Editing a nanobody against an archaeal phosphate synthase

The target is (5-formylfuran-3-yl)methyl phosphate synthase from a Candidatus Bathyarchaeota archaeon.

Target sequence: MKLLVSVLDEIEAQEAVEGGVDIVDVKNPVEGALGASLPRIVEAVKKVVPKNVELSMAVGDAPDLPGTVSLAVLGAIQLGVDYVKVGLYGPRTIERAYCLMKEVCEVVKFYGPKTKIVLTGYADFRRVGCLSPQEILKVAEKVDIDVLMIDTKVKDGKSSFEFLDENELKSFTKKAHQMNLTVALAGSLSKNDVMKAGRIGVDIVGFRSTVCGGDRINGRVQRKLVEELTQLVSKF

Starting nanobody, numbered sequentially along the chain: QVQLVESGGGLVRTGGSLRLSCAASGSIIANNNVKWYRQAPGLQREWIATIKPGGSVAYASSVEGRFTGSRENEETVYLYLNNLEPEDTAVYYCEVRDARKFASYWGQGTQVTVSS

Here is the predicted structure of the unmutated complex.
């Protein structure tokens, strides 16, 4: 199981790297749960991320606007990230989500075929009115992506486990693995959730608030807290 | 070591058909996506199809409706190329990505040539 840490800038990225993180993920909380960072921030983070650590960035809680989202994805490719994360927020039907993701996949396959595509759904889909994890599995069947991820849309301290139980997540993970997809789990997770993630069998577990002393906005990523998670994650 | 072997390429006239295969011993094909690519001389490698473990297939828009992917057995997949055009002339490659091991394997390619 690999550790992902979401960072806001190159200073936090350095702390995460020194803590032994596997994947540095660049996010902008001002623009949403999967808010896109400015290109200059992504470039600054990239300079401090060594070759043995992968770089991820989010390109939004995506609207149902394939042109806009595809251009954001092209920007991520130009920045040379290893993962581009698209939050399936705006599309409200499987058909609309398929149309969006088909265009995203074609952009990545043509302009940056080494870049991995992360399709992100939301554990709290009922409270925000977007597609369920089961619906995003159906979308993933029709498109060529690399990673299925579950996160939370609303950042109120409630974890993904408050919206999806362990059995639901285990079923999701099994189906995704049967499609040969990597599975990532995030969404206000605590240290105790590492054991649950391990039992579920996810491939990547993502954190921010726990490594910021509990405050994802005003706290800062701390090397020692990342080290503690790295040790826990290595057991799985 | 895992070794993927493509076969079934050849020379065919416009409008013709070919069946490509991608094979490896063991479970690497059975358990993973098999991705098909092609590369024409002087061009970048183009993704054309992904055959998922359950048998569903994602296609690039350029080949949808003309190409069909399927699984033969645990060690072999096929890509059927129908209504071939000169623009389909390329070396065809398969790739298997093991998402659980974060690993990727490639074949050596098979040449497809479509004459006028």
């Amino acid at each position: 199981m690999k550790l992902l840490v979401s960072v806001l800038d190159e200073i936090e990225a350095q702390e995460a790297v020194e803590g032994g993180v596997d994947i540095v993920d660049v996010k902008n909380p001002v623009e949403g749960a999967l808010g896109a960072s400015l290109p200059r921030i992504v470039e600054a983070v990239k300079k401090v991320v060594p070759k043995n650590v992968e770089l991820s960035m989010a390109v939004g809680d995506a609207p149902d606007l394939p042109g806009t989202v595809s251009l954001a994805v092209l920007g991520a490719i130009q920045l040379g990230v290893d993962y581009v994360k698209v939050g399936l927020y705006g599309p409200r039907t499987i058909e609309r989500a398929y149309c969006l993701m088909k265009e995203v996949c074609e952009v990545v396959k043509f302009y940056g075929p080494k870049t991995k595509i992360v399709l992100t759904g939301y554990a709290d889909f009922r409270r925000v009115g977007c597609l369920s994890p089961q619906e995003i599995l159906k979308v993933a069947e029709k498109v060529d992506i690399d990673v299925l991820m579950i996160d939370t849309k609303v950042k109120d301290g409630k974890s993904s486990f408050e919206f999806l139980d362990e059995n639901e997540l285990k079923s999701f993970t099994k189906k995704a693995h049967q499609m040969n997809l990597t599975v990532a789990l995030a969404g206000s997770l605590s240290k105790n959730d590492v054991m649950k993630a391990g039992r579920i069998g996810v491939d990547i577990v993502g954190f921010r608030s726990t490594v910021c002393g509990g405050d994802r906005i005003n706290g800062r990523v701390q090397r020692k807290l990342v080290e503690e998670l790295t040790q826990l994650v290595s057991k799985f | 070591q895992v070794q993927l072997v493509e076969s079934g390429g050849g020379l065919v006239r416009t409008g013709g058909s070919l069946r490509l295969s991608c094979a490896a011993s063991g479970s690497i094909i059975a358990n993973n996506n098999v991705k098909w690519y092609r590369q024409a001389p002087g061009l970048q490698r183009e993704w054309i199809a992904t055959i998922k473990p359950g048998g569903s297939v994602a296609y690039a828009s350029s080949v949808e409706g003309r190409f069909t992917g399927s699984r033969e057995n645990e060690e072999t997949v096929y890509l059927y190329l129908n209504n071939l055009e000169p623009e389909d002339t390329a070396v065809y490659y398969c790739e298997v990505r093991d998402a659980r091991k974060f690993a990727s394997y490639w074949g050596q390619g098979t040449q497809v040539t479509v004459s006028s």

Nothing here was measured; all structures and outcomes are computed predictions.

Candidate 1 makes N33L in CDR1 and K52D in CDR2, and is predicted to bind far more loosely than the starting design. The binder's Asn33 touches target Asn180, while its Lys52 hydrogen-bonds to the target backbone at Ala140 and Val143. Aspartate cannot donate those bonds and would put a negative charge near target Glu141. That is a plausible cost, but the variant has no reliable pose to confirm it.

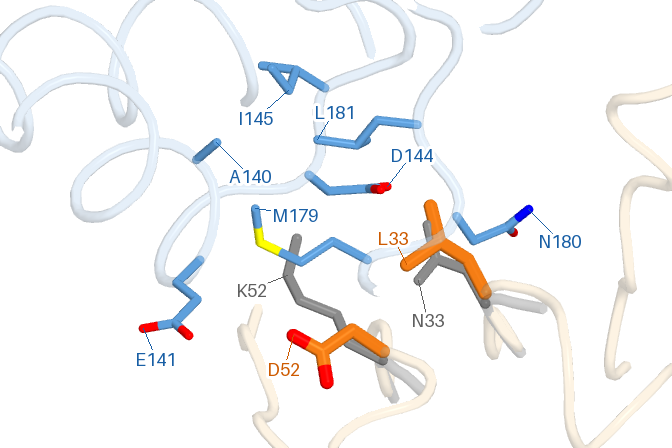
K52D and N33L overlaid on the earlier pose near target Ala140, Glu141 and Asn180, with old side chains gray, new ones orange and target residues blue. Only one of the repeated predictions is pictured each time, with dashes for its possible hydrogen bonds; the description keeps to bonds found in a majority of the models.

Candidate 2, with T50I and G54Y in CDR2, is expected to perform worse than the starting design. The binder's Thr50 hydrogen-bonds to target Asp144, and isoleucine lacks the necessary hydroxyl. Tyrosine adds bulk where glycine made no lasting contact. The variant's placement is uncertain, and either edit could be responsible.

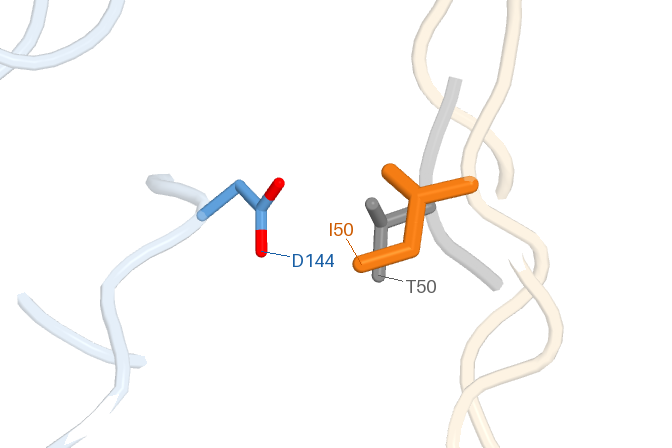
T50I beside target Asp144.

Candidate 3 pairs S56G in CDR2 with F102T in CDR3, and should bind less avidly than the starting design. The binder's Ser56 only grazes target Glu141, but its Phe102 rests against target Lys2, Thr182 and Ile204. No dependable pose emerges, though threonine may be too short to engage that patch.

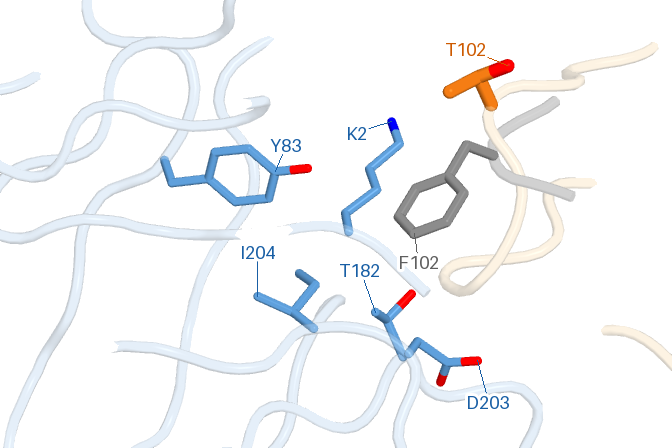
F102T overlaid on the earlier pose near target Lys2, Thr182 and Ile204.

Candidate 4 introduces N33F and K52H, which sharply reduce predicted binding. Phenylalanine puts a large ring beside target Asn180, and histidine probably lacks lysine's reach to the target backbone at Ala140 and Val143. The model cannot place this variant with confidence, so both explanations are tentative.

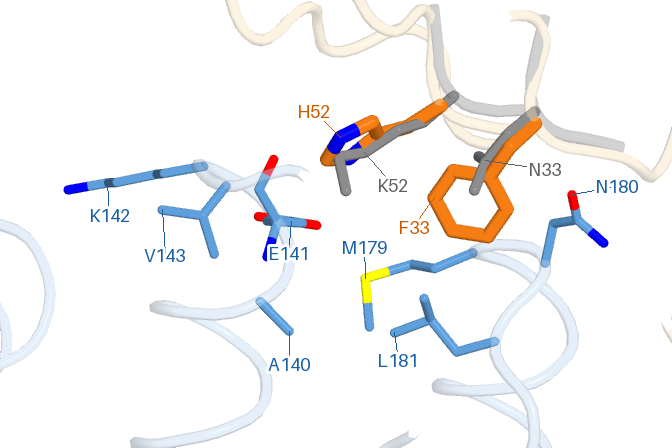
N33F and K52H overlaid on the earlier pose near target Ala140, Val143 and Asn180.

Candidate 5, with N32Y in CDR1 and A99N in CDR3, produces tighter predicted binding than the starting design. The binder's Asn99 keeps alanine's backbone hydrogen bond to target Thr182 and adds bonds to target Asn180 and the backbone of Ile145. Its Tyr32, by contrast, gives up a hydrogen bond and only brushes target Asn180. Elsewhere, binder Tyr59 gains a backbone bond to target Lys102, while binder Lys35 loses its salt bridge to target Asp146. The new bonds at position 99 may outweigh the losses, though neither edit is tested alone. Both carry forward in the best design so far.

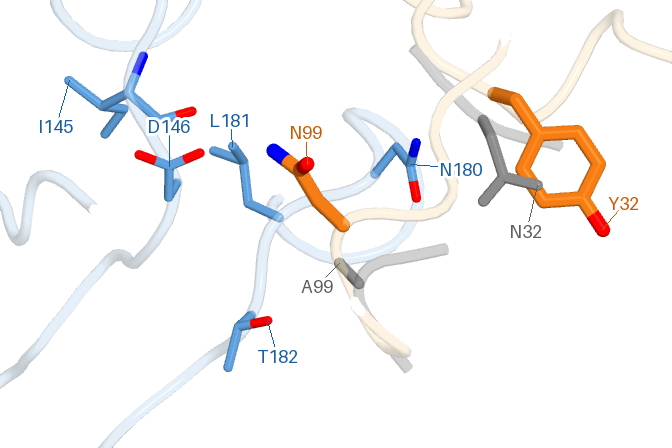
A99N and N32Y near target Ile145, Asn180 and Thr182.

Candidate 6, with D98Y and R100Q in CDR3, is predicted to perform far worse than the best design so far. The binder's Asp98 has little contact to lose, but its Arg100 lies against target His177 and forms a salt bridge with Asp203. Neutral glutamine cannot preserve that charge pair. This is a likely cost, although no trustworthy pose shows it.

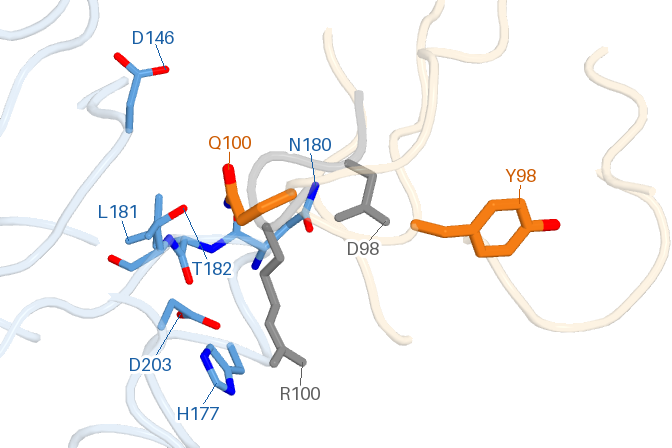
R100Q and D98Y near target His177, Asn180 and Asp203.

Candidate 7 carries G54N and D98N, and should bind more avidly than the best design so far. The binder's Asn54 makes a backbone-to-backbone hydrogen bond with target Gln178, where glycine had no stable partner. Since the bond uses main-chain atoms, asparagine may help by shaping the loop. Binder Asn98 still just skims target Asn180, but removing its charge may suit a surface bearing Asp144 and Asp146. Some contacts go, including binder Arg97's salt bridge to target Asp146. Both edits join the best design so far.

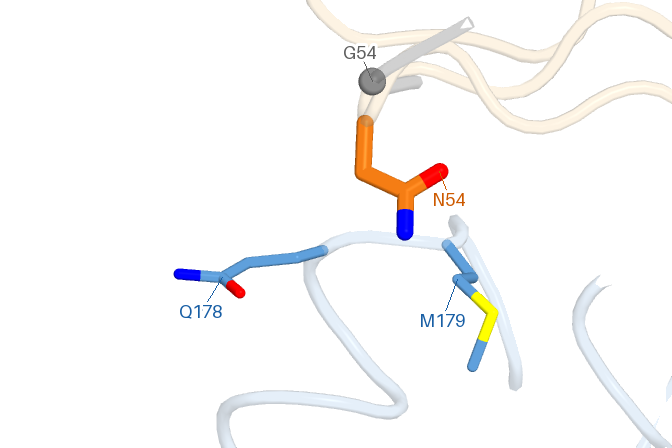
G54N beside target Gln178 and Met179.

Candidate 8 combines N31L in CDR1 with A58K in CDR2, and their predicted effect is a steep drop in binding. The binder's Asn31 is marginal to the interface, whereas its Ala58 sits against target Val143 and Asp144. A long lysine may crowd that spot despite the nearby negative charge, but without a settled pose this is conjecture.

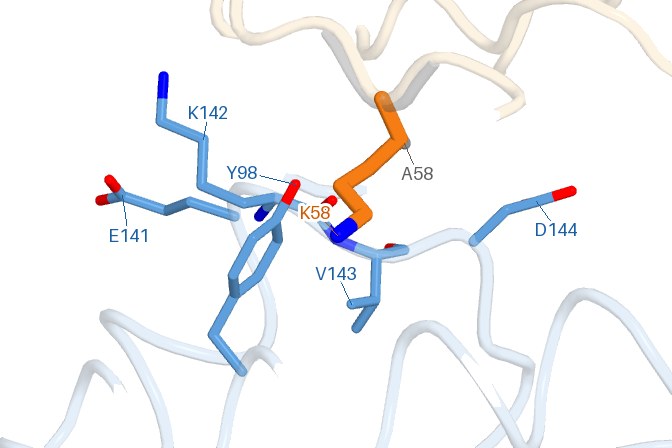
A58K overlaid on the earlier pose near target Val143 and Asp144.

Candidate 9, with N54Y and N99D, produces much looser predicted binding than the best design so far. The binder's Asn99 by now hydrogen-bonds to the backbone of target Asn180. Aspartate has no side-chain donor and brings negative charge toward target Asp146, while tyrosine may disturb the binder loop beside target Gln178. The pose is too uncertain to tell which matters.

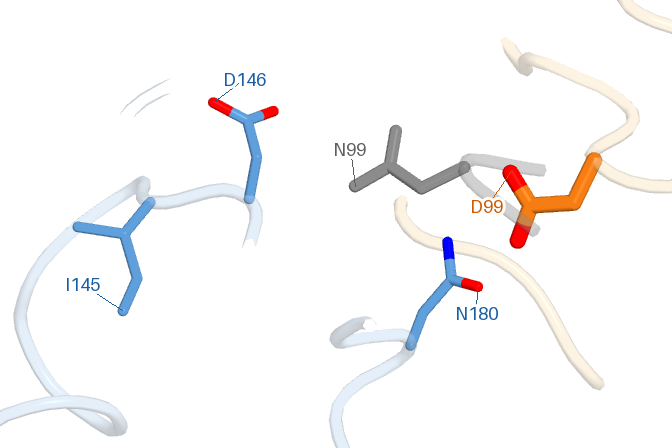
N99D overlaid on the earlier pose near target Ile145, Asp146 and Asn180.

Candidate 10, with S56E and N99L, is expected to fare far worse than the best design so far. Like serine, binder Glu56 touches target Glu141, but it now sets two negative charges together, even as it gains a salt bridge to target Lys142. Binder Leu99 contacts target Asn180 without asparagine's hydrogen bond. The new salt bridge apparently cannot offset the repulsion, the lost bond, or both.

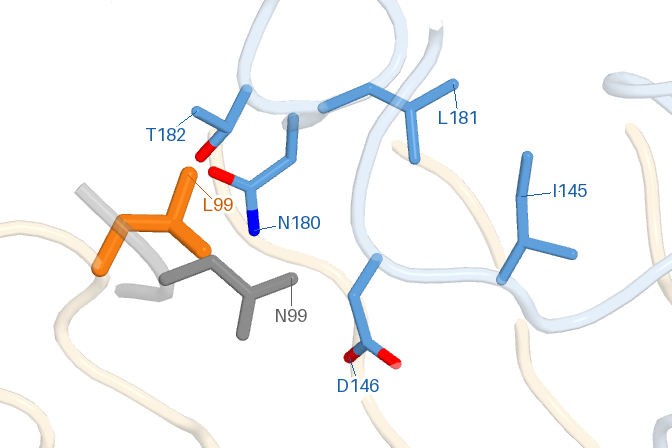
N99L near target Ile145, Asn180 and Thr182.

Candidate 11 makes N54F and N98T, and should bind much less avidly than the best design so far. This third variant with an aromatic ring at binder position 54 also lacks a credible pose, suggesting that rings fit poorly beside target Gln178. Each has a second edit, however, and the faint contact between binder Asn98 and target Asn180 says little about threonine's part.

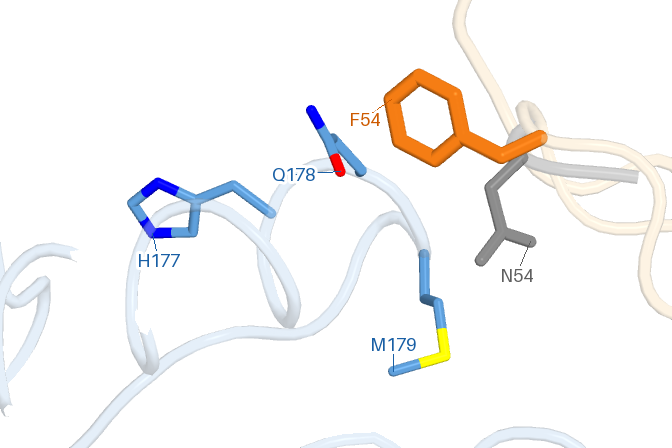
N54F overlaid on the earlier pose near target His177, Gln178 and Met179.

Candidate 12 brings P53N and A58D into CDR2, leaving predicted binding about where it was. The binder shifts on the target. Its position 53 loses contact with target Met179 and Asn180, and its position 58 leaves target Val143 and Asp144 to graze Lys109. New contacts from binder Tyr37 and Arg97 to target Pro113 may compensate. With no clear gain, neither edit is kept.

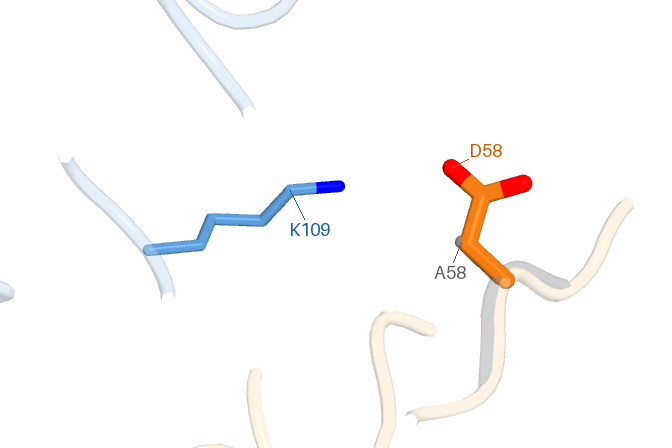
A58D near target Lys109, with the old binder overlaid on the new pose.

Candidate 13, with K52Q and N54S, produces looser predicted binding than the best design so far. Both binder positions lose steady contact, giving up hydrogen bonds to the target backbone at Ala140, Val143 and Gln178. The binder again shifts and touches target Pro113, but here that apparently falls short of repaying the losses.

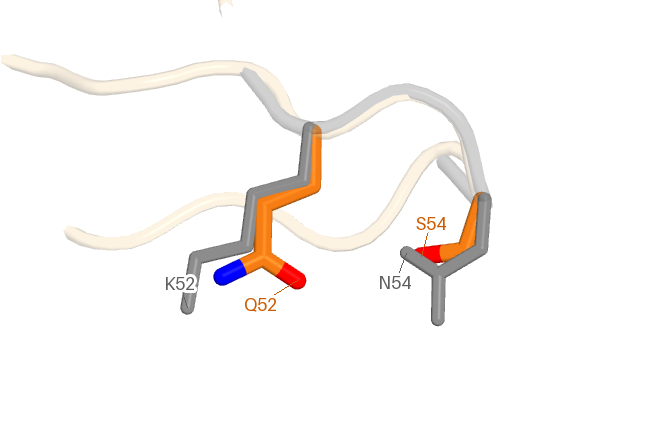
K52Q and N54S, with the old binder overlaid on the new pose and no target residue close enough to draw.

Candidate 14, with K52F and F102W, is predicted to perform far worse than the best design so far. Binder Phe52 lies along target Glu141 through Asp144 but makes none of lysine's hydrogen bonds. Binder Trp102 touches target Lys116 and Thr182 in place of Lys2, and framework Gln44 loses its bond to the backbone of target Phe110. Broad aromatic contact seems a poor substitute for these polar bonds.

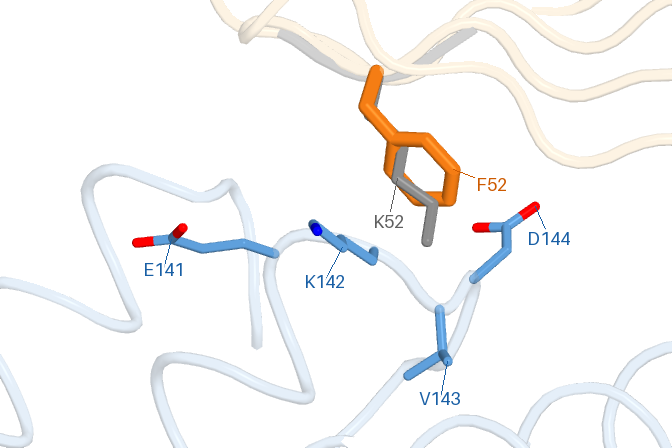
K52F along target Glu141 to Asp144, with the old binder overlaid on the new pose.

Candidate 15 has Y59H in CDR2 and N98Q in CDR3, and should bind far less avidly than the best design so far. The binder's Tyr59 lightly touches target Lys102 and Glu106, and its Asn98 is equally peripheral. No convincing pose results, and the old contacts do not explain so large a loss.

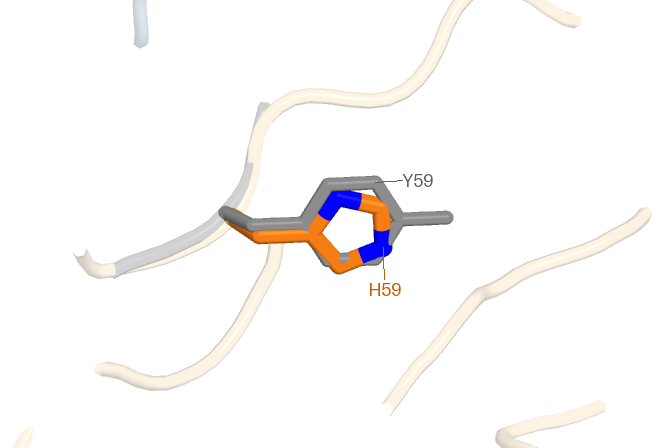
Y59H overlaid on the earlier pose, with no target residue close enough to draw.

Candidate 16 makes N31T and F102E, which boost predicted binding. Where phenylalanine simply leaned on target Lys2, binder Glu102 forms salt bridges with both Lys2 and Lys116, despite the nearby target Glu54. Binder Thr31 turns a glancing contact with target Asn180 into a backbone hydrogen bond. Binder Asn99 regains a backbone bond to that residue as Arg97 loses one. Charge pairing plausibly helps, but the edits share the credit, and both are kept.

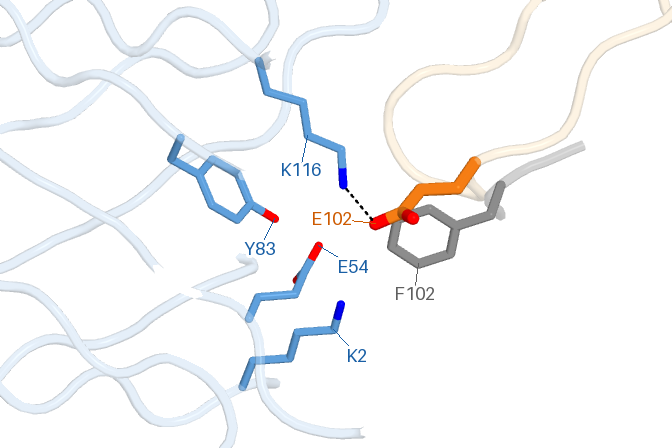
F102E among target Lys2, Glu54, Tyr83 and Lys116.

The best design overall is candidate 16, carrying N31T, N32Y, G54N, D98N, A99N and F102E. Its interface is modelled with confidence, and it is predicted to bind far better than the starting design.

Final sequence: QVQLVESGGGLVRTGGSLRLSCAASGSIIATYNVKWYRQAPGLQREWIATIKPNGSVAYASSVEGRFTGSRENEETVYLYLNNLEPEDTAVYYCEVRNNRKEASYWGQGTQVTVSS

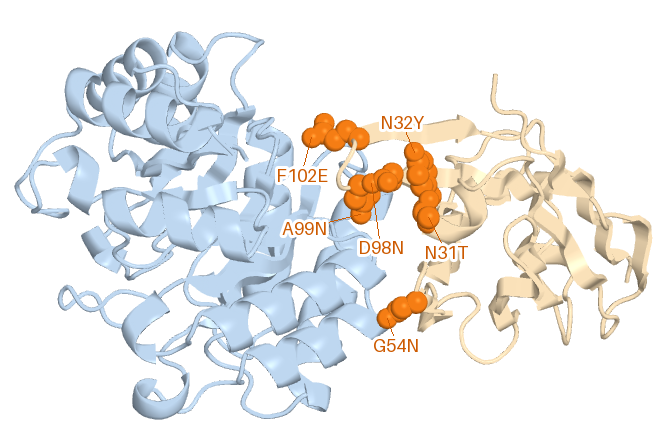
The whole final complex, with the target pale blue, the binder pale orange and side chains that differ from the start shown as orange spheres.

The predictions favor a binder that answers this target with hydrogen bonds and matched charges. In CDR3, that means acidic Glu102 facing target Lys2 and Lys116, and basic Arg100 facing target Asp203. Around target Gln178 and Asn180, they favor the compact polar binder residues Thr31, Asn54 and Asn99, which bond through their backbones. The binder's Lys52 supplies a long donor for the target backbone at Ala140, Glu141 and Val143, while its Thr50 hydroxyl and Lys35 charge meet target Asp144. The binder's Gln44, Trp47, Ser61 and Glu64, all unedited, hold the target helix spanning Tyr98 to Phe110.

In the binder, the predictions argue against replacing Lys52 or Arg100, and against aromatic rings at 54, lysine at 58, and leucine or aspartate at 99. Because every candidate carries two edits, these single-position preferences remain inferences.